Q: The target is an Hpt domain-containing protein from Flavobacteriia, with this sequence: MEKEYSFKTALDSSVLEDFYEGDLGYALSMFELFNEQIPLEISTLQEALSKGDLEGCRRVLHKIKPNFVMVGNSPLSEFCTKIERDIKVGLINFDQAKPEIESIIEEIQETLILLKEETAQLKQHLNQ

The starting design is a 79-residue minibinder: MSKEIRAFFDFVYDATIRFQAFFYAKGGRLRFHIFLEDEDGDYPYEYPDTIDVPDDFTKEDAIDLIKEEAEEFLKELEQ

Predicted starting complex, target first:
């Protein structure tokens, strides 16, 4: 009872509970890793966009997809997968991909806001 | 004495097969998730596990062990 914790800001707390099997230290470490690394990947993605580098954009999306699973945002991982694949097979060009990638960046930034709040709450819980 | 270690990393096996892995070790336990990429860039296989490890387990030790686990996982899939 004293150690009960529910993820408050995750997109699906039951998915995260299943994923980490109640190992809150593991969850906290993965959330902190996300908070440290994903802003750097956003910068790389934004740079690729500014240069019109469609393949550079695809590579970043490919690299970061598993991170969204680790923080309970599987829909964002699926969105990245769809856009990456459309680029890879030539279904969309840069002008078509740009607004989709900008939408992905907005969703990543929203995820970071929620995750920083969740990380802070989880840290407080583990310090009790 | 146990340290908390964590990372995310990737590696390529046989020039074409990429794995991505996340891990956390503390208190003699290593938790990890391994994602196996196929030729199309999808991640159809996810391999979570927990392994007991020595107290002096380092980040390099975790990376080596996870690479071994990933290779064994791949061999099982090939059958």
């Amino acid at each position: 009872m004293e150690k009960e914790y529910s993820f408050k800001t995750a997109l699906d707390s039951s998915v995260l509970e299943d994923f980490y099997e109640g190992d809150l230290g593991y969850a906290l470490s993965m959330f902190e890793l996300f908070n440290e690394q994903i802003p750097l990947e956003i910068s790389t993605l934004q740079e690729a966009l500014s240069k019109g580098d469609l393949e550079g954009c695809r590579r970043v999306l490919h690299k970061i997809k598993p991170n969204f699973v680790m923080v309970g945002n599987s829909p964002l991982s699926e969105f990245c997968t769809k856009i990456e694949r459309d680029i890879k097979v030539g279904l969309i060009n840069f002008d078509q991909a740009k607004p989709e990638i900008e939408s992905i960046i907005e969703e990543i930034q929203e995820t970071l806001i929620l995750l920083k709040e969740e990380t802070a709450q989880l840290k407080q819980h583990l310090n009790q | 004495m146990s340290k908390e270690i964590r990372a995310f990393f990737d590696f390529v096996y046989d020039a074409t097969i990429r794995f991505q892995a996340f891990f956390y070790a503390k208190g003699g336990r290593l938790r990890f998730h391994i994602f196996l990429e196929d030729e199309d860039g999808d991640y159809p296989y996810e391999y979570p596990d927990t392994i007991d490890v020595p107290d002096d387990f380092t980040k390099e030790d975790a990376i080596d062990l996870i690479k071994e686990e990933a290779e064994e996982f791949l061999k099982e899939l090939e059958q």

A: All structures and binding outcomes here are computed predictions, not measurements.

Q: The first round is E46->P, in a binder loop where the glutamate only grazes the target's F19. Is binding predicted to improve over the starting design?

A: Yes, predicted binding improves, and P46 is carried forward. The proline has no steady contact with the target. Elsewhere, binder F8 settles against target P66 and binder R18 hydrogen-bonds to target H62, while losses include the salt bridge from binder D42 to target R85. Proline restricts the backbone, so the benefit may come indirectly from the loop's shape.

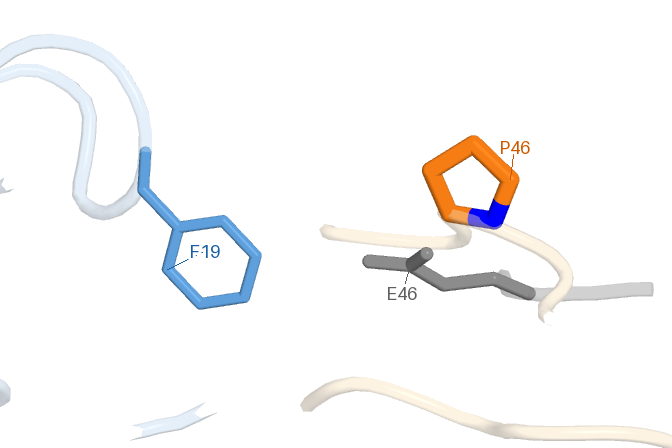
E46->P is shown with target F19, with the old side chain gray, the new one orange and the target residue blue. Dashes in these pictures mark polar contacts in a single prediction; only those that persist from model to model count as bonds in the text.

Q: Binder P48, in strand 4, has no steady target contact. Does P48->Y show enhanced predicted affinity over the best design so far?

A: Yes, computed affinity is enhanced, and Y48 is kept. The tyrosine lies against target E21 and hydrogen-bonds to it, and binder D42 gains a salt bridge with target K65. The longer side chain probably reaches a target loop that proline cannot.

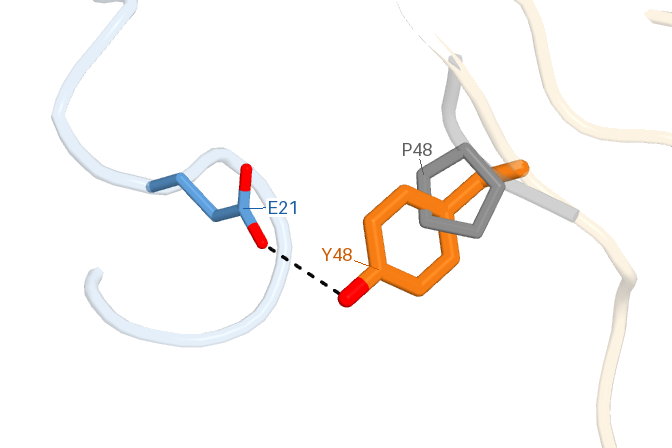
P48->Y is shown with target E21.

Q: Binder Y24, in strand 2, rests against target G25, Y26 and S29. Does Y24->H make the modelled association less stable?

A: Yes, the modelled association becomes less stable, so Y24 stays. Histidine still meets target Y26 and S29 but loses G25. Glycine leaves the helix backbone exposed, and the larger tyrosine probably covers that spot better.

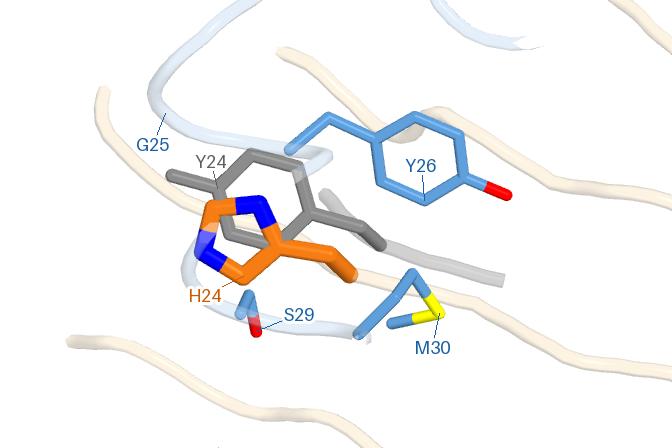
Y24->H is shown with target G25, Y26, S29 and M30.

Q: Binder F32, in strand 3, only brushes target Y26. How does F32->Y look for binding?

A: Poor; predicted binding deteriorates, and F32 stays. Tyrosine has the same marginal contact with target Y26, so the contacts do not explain the loss.

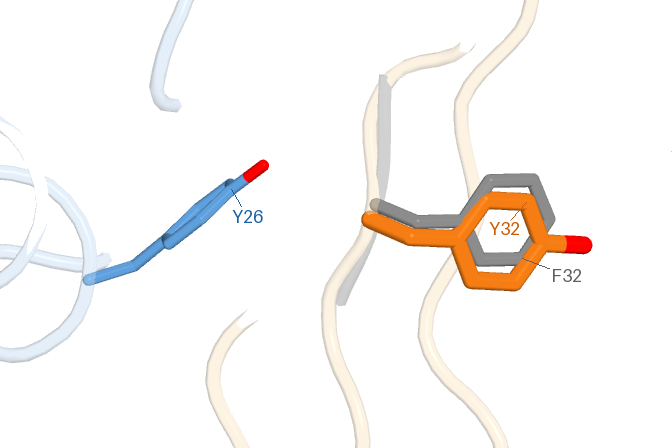
F32->Y is shown with target Y26.

Q: Binder Q20, in strand 2, hydrogen-bonds to the backbone of target H62 and K63 and leans on P66. What is the binding consequence of Q20->E?

A: Greatly reduced binding is predicted, so Q20 stays. Glutamate still touches target P66 but loses the backbone hydrogen bonds, and a new salt bridge from binder D40 to target R85 does not make up the loss. Glutamine's amide can donate hydrogen bonds to backbone carbonyls and a carboxylate cannot, which is the likely difference.

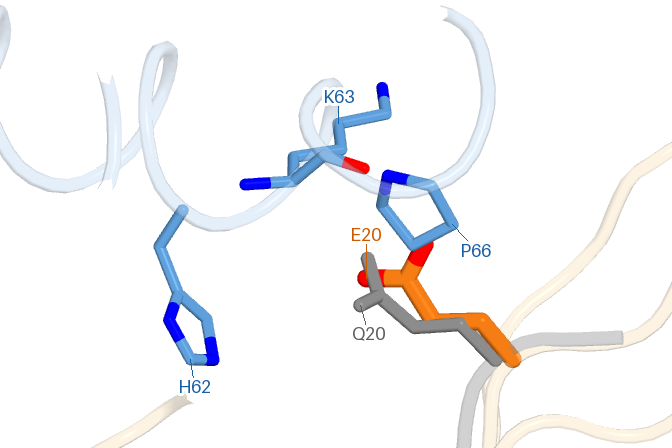
Q20->E is shown with target H62, K63 and P66.

Q: Binder E37, in a loop, hydrogen-bonds to target H62 and sits near the like-charged target E84. Does E37->P improve predicted binding over the best design so far?

A: No, predicted binding declines sharply, and E37 stays. Proline makes no steady target contact, and binder H33 loses its backbone hydrogen bond to target Y26. Losing the bond to target H62, perhaps along with a change in loop shape, seems to outweigh any relief from charge repulsion.

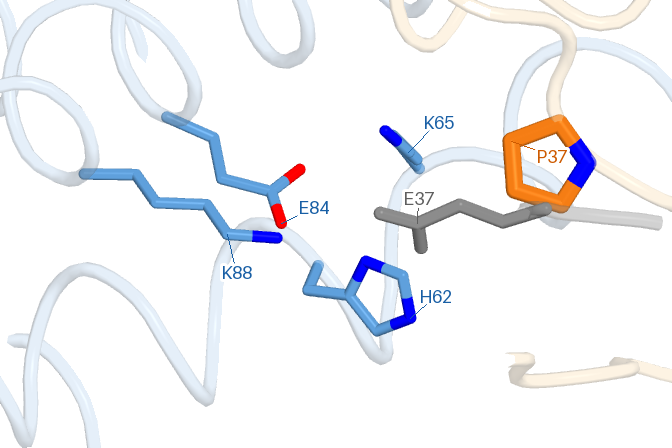
E37->P is shown with target H62, K65, E84 and K88.

Q: Binder F22, in strand 2, nestles among target M30, P66, N67 and M70. Does F22->Y show enhanced computed affinity?

A: No, computed affinity is greatly diminished, and F22 stays. No reliable bound arrangement emerges, so there are no new contacts to describe. This largely nonpolar site may have neither room nor a partner for the added hydroxyl.

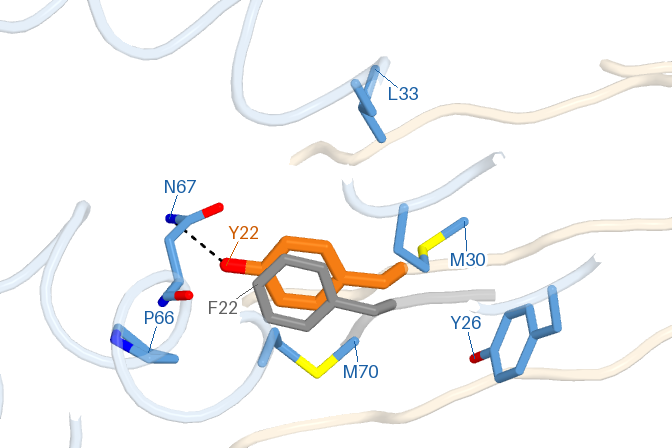
F22->Y is shown with target Y26, M30, L33, P66, N67 and M70.

Q: Binder R6, in strand 1, touches and hydrogen-bonds to target S29 and forms salt bridges with target E32 and E36. Does R6->L make the predicted association less stable?

A: Yes, it is predicted to be far less stable, so R6 stays. The variant cannot be placed on the target with confidence. Leucine offers neither charge nor side-chain hydrogen bonds, which probably makes it a poor match for this acidic stretch of helix.

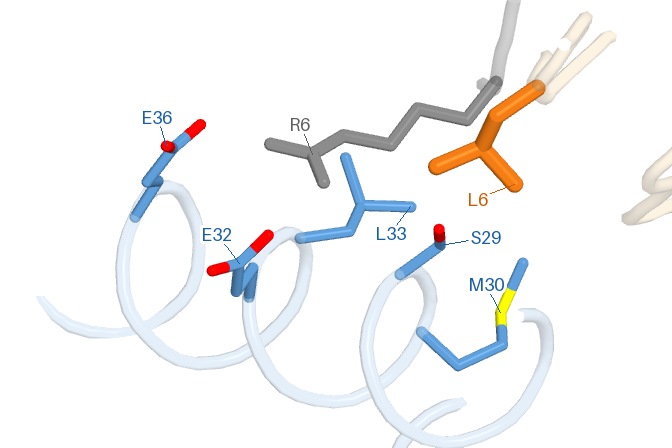
R6->L is shown with target S29, M30, E32, L33 and E36.

Q: Back at binder F32, with its glancing contact to target Y26, how does F32->L look?

A: Poor; modelled binding deteriorates, and F32 is retained. Leucine also only skims target Y26. Among other shifts, hydrogen bonds disappear between binder R6 and target S29 and between binder Y48 and target E21, so the effect may be indirect.

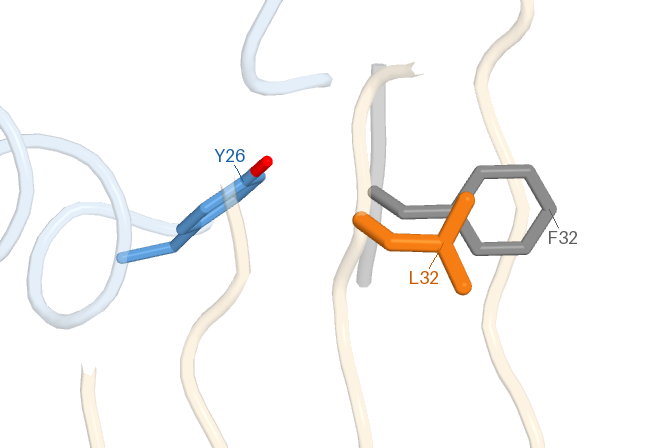
F32->L is shown with target Y26.

Q: Binder F35, in strand 3, lies against target P66, V69 and M70. How would you summarise the effect of F35->L?

A: Predicted binding is greatly reduced, and F35 stays. The prediction yields no dependable complex. Leucine is hydrophobic too, but may be too small to cover this nonpolar patch as the ring does.

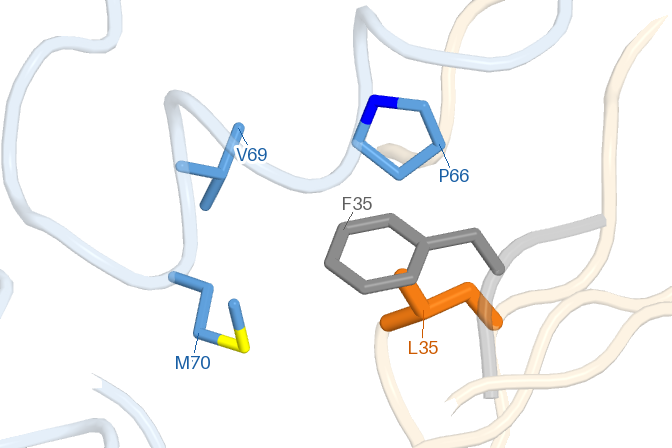
F35->L is shown with target P66, V69 and M70.

Q: F22->L replaces the binder ring that sits among target M30, P66, N67 and M70. Is binding expected to improve over the best design so far?

A: No, it is expected to decline steeply, so F22 remains. Leucine keeps target M30 and M70 but loses P66 and N67, and binder Q20 loses its bond to the backbone of target K63. Hydrophobicity alone seems insufficient without the ring's reach across the site.

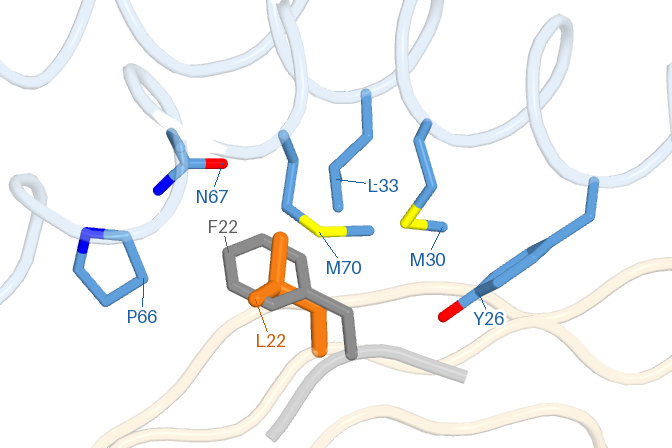
F22->L is shown with target Y26, M30, L33, P66, N67 and M70.

Q: R6->M replaces the binder arginine that engages target S29, E32 and E36. Is predicted affinity enhanced?

A: No, predicted affinity is much diminished, and R6 remains. Methionine still touches target S29, but the hydrogen bond and salt bridges are gone. Together with the leucine result, this suggests that the position needs arginine's charged tip as well as its length.

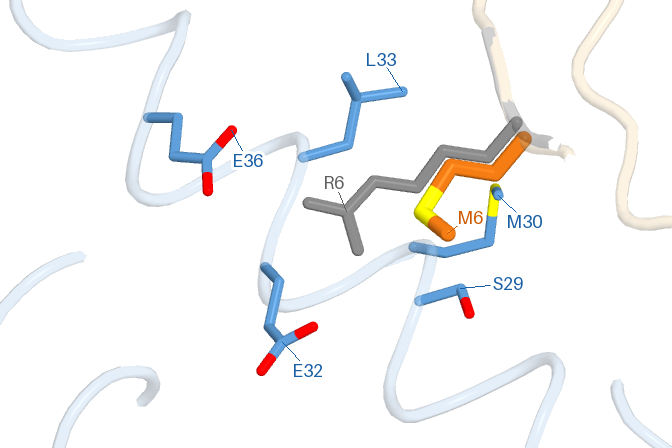
R6->M is shown with target S29, M30, E32, L33 and E36.

Q: Binder E37 bonds to target H62 and lies near target E84. Does E37->I destabilise the modelled association?

A: Yes, the modelled association is far less stable, so E37 remains. Isoleucine presses against target H62 and P66, but its side chain cannot hydrogen-bond. Both replacements at this position lose the bond to H62, which points to it as the likely cause.

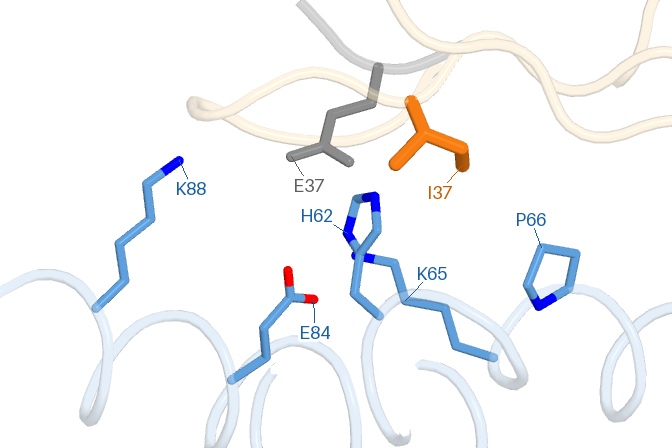
E37->I is shown with target H62, K65, P66, E84 and K88.

Q: How does F22->W look, at the binder position facing target M30, P66, N67 and M70?

A: Very poor; computed binding deteriorates greatly, and F22 is retained. No trustworthy bound structure is found, and tryptophan may simply be too bulky. With tyrosine and leucine also faring badly, the site appears closely fitted to phenylalanine.

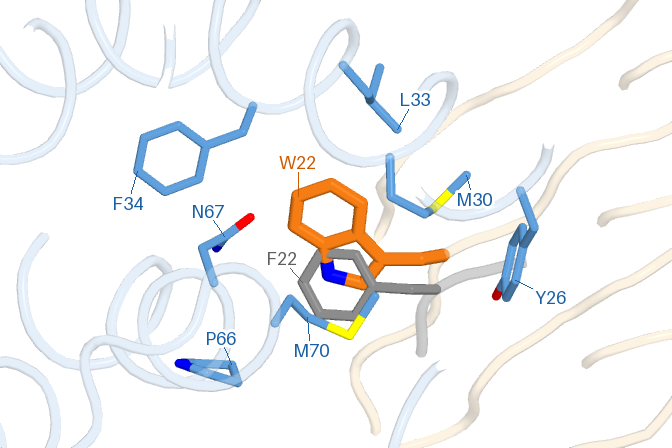
F22->W is shown with target Y26, M30, L33, F34, P66, N67 and M70.

Q: Binder Q20 bonds to the backbone of target H62 and K63 and touches P66. What does Q20->L do to binding?

A: It greatly reduces predicted binding, so Q20 remains. The binder's placement becomes uncertain. Leucine, like glutamate, cannot donate a side-chain hydrogen bond, which supports the idea that the amide matters.

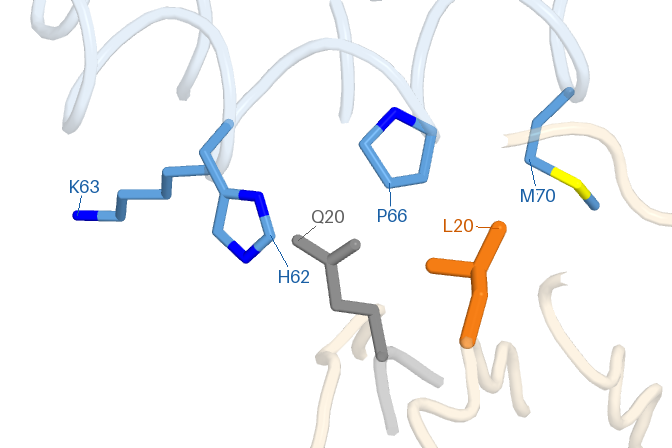
Q20->L is shown with target H62, K63, P66 and M70.

Q: Binder F8, in strand 1, rests on target K63 in the best design so far. Does F8->Q improve predicted binding?

A: Yes, predicted binding improves, and Q8 is carried forward. Glutamine hydrogen-bonds to target N67. Other hydrogen bonds appear from binder H33 to the backbone of target F19, from the backbone of binder G41 to target K65, and from binder Y43 to target H62, although binder Q20 loses its bond to the backbone of target H62. An amide probably suits the asparagine opposite, and the wider adjustments may also contribute.

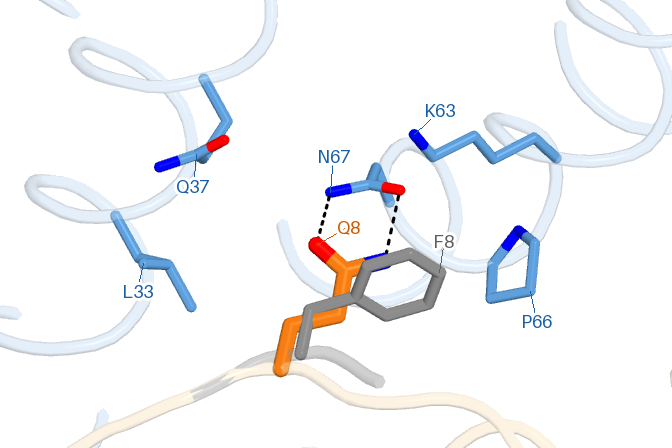
F8->Q is shown with target L33, Q37, K63, P66 and N67.

Q: Binder R31, in strand 3, contacts target D23 and Y26 and forms a salt bridge with D23. Does R31->V show enhanced computed affinity?

A: No, computed affinity is comparable, and R31 stays. Valine keeps the contact with target Y26 but loses D23, while binder E4 gains a hydrogen bond to target S29 and approaches the like-charged target E32. The salt bridge may contribute little, or its loss may be offset.

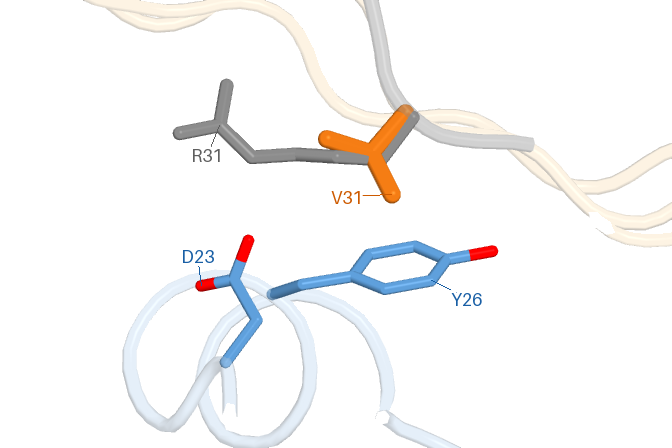
R31->V is shown with target D23 and Y26.

Q: Binder F32 still only grazes target Y26. Does F32->M make the predicted association less stable?

A: No, predicted stability is about the same, and F32 stays. Methionine's contact with target Y26 is just as faint. The contacts do not explain why it is tolerated when tyrosine and leucine, tried before Q8 was adopted, are not.

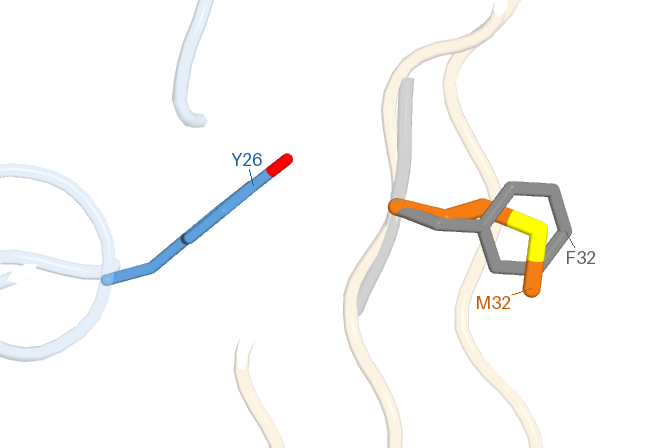
F32->M is shown with target Y26.

Q: Which design is best overall?

A: It carries the substitutions F8->Q/E46->P/P48->Y and is predicted to bind far better than the start, with a confidently modelled interface. In that model, binder P46 rests on target F19, and binder Y48 on target E21 and Y26. Its sequence is: MSKEIRAQFDFVYDATIRFQAFFYAKGGRLRFHIFLEDEDGDYPYPYYDTIDVPDDFTKEDAIDLIKEEAEEFLKELEQ

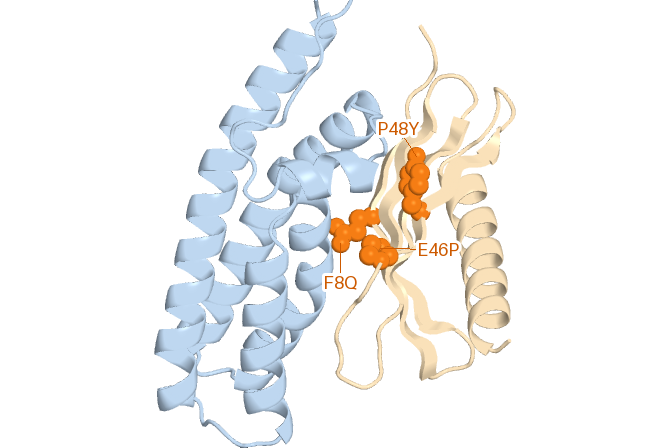
The final complex is shown with the target pale blue, the binder pale orange and the side chains that differ from the start as orange spheres.

Q: What does this target want from a binder?

A: The predictions favor phenylalanines at binder positions 22 and 35, covering the nonpolar surface formed by target M30, P66, V69 and M70. Around them, they favor specific polar partners on the binder: arginine at 6 for target E32 and E36, glutamine at 20 for the backbone of target K63, glutamate at 37 for target H62, and glutamine at 8 for target N67. They also favor tyrosines at binder positions 24 and 48 and proline at 46. Binder H33 and Y43 add aromatic contacts and hydrogen bonds, though no round tests them, and position 31 accepts valine.

The predictions argue against resizing binder F22 or giving it a hydroxyl, shrinking F35 or Y24, and removing the charge of R6, the amide of Q20 or the carboxylate of E37. Even binder F32, which hardly meets the target, calls for care, since tyrosine or leucine there weakens predicted binding.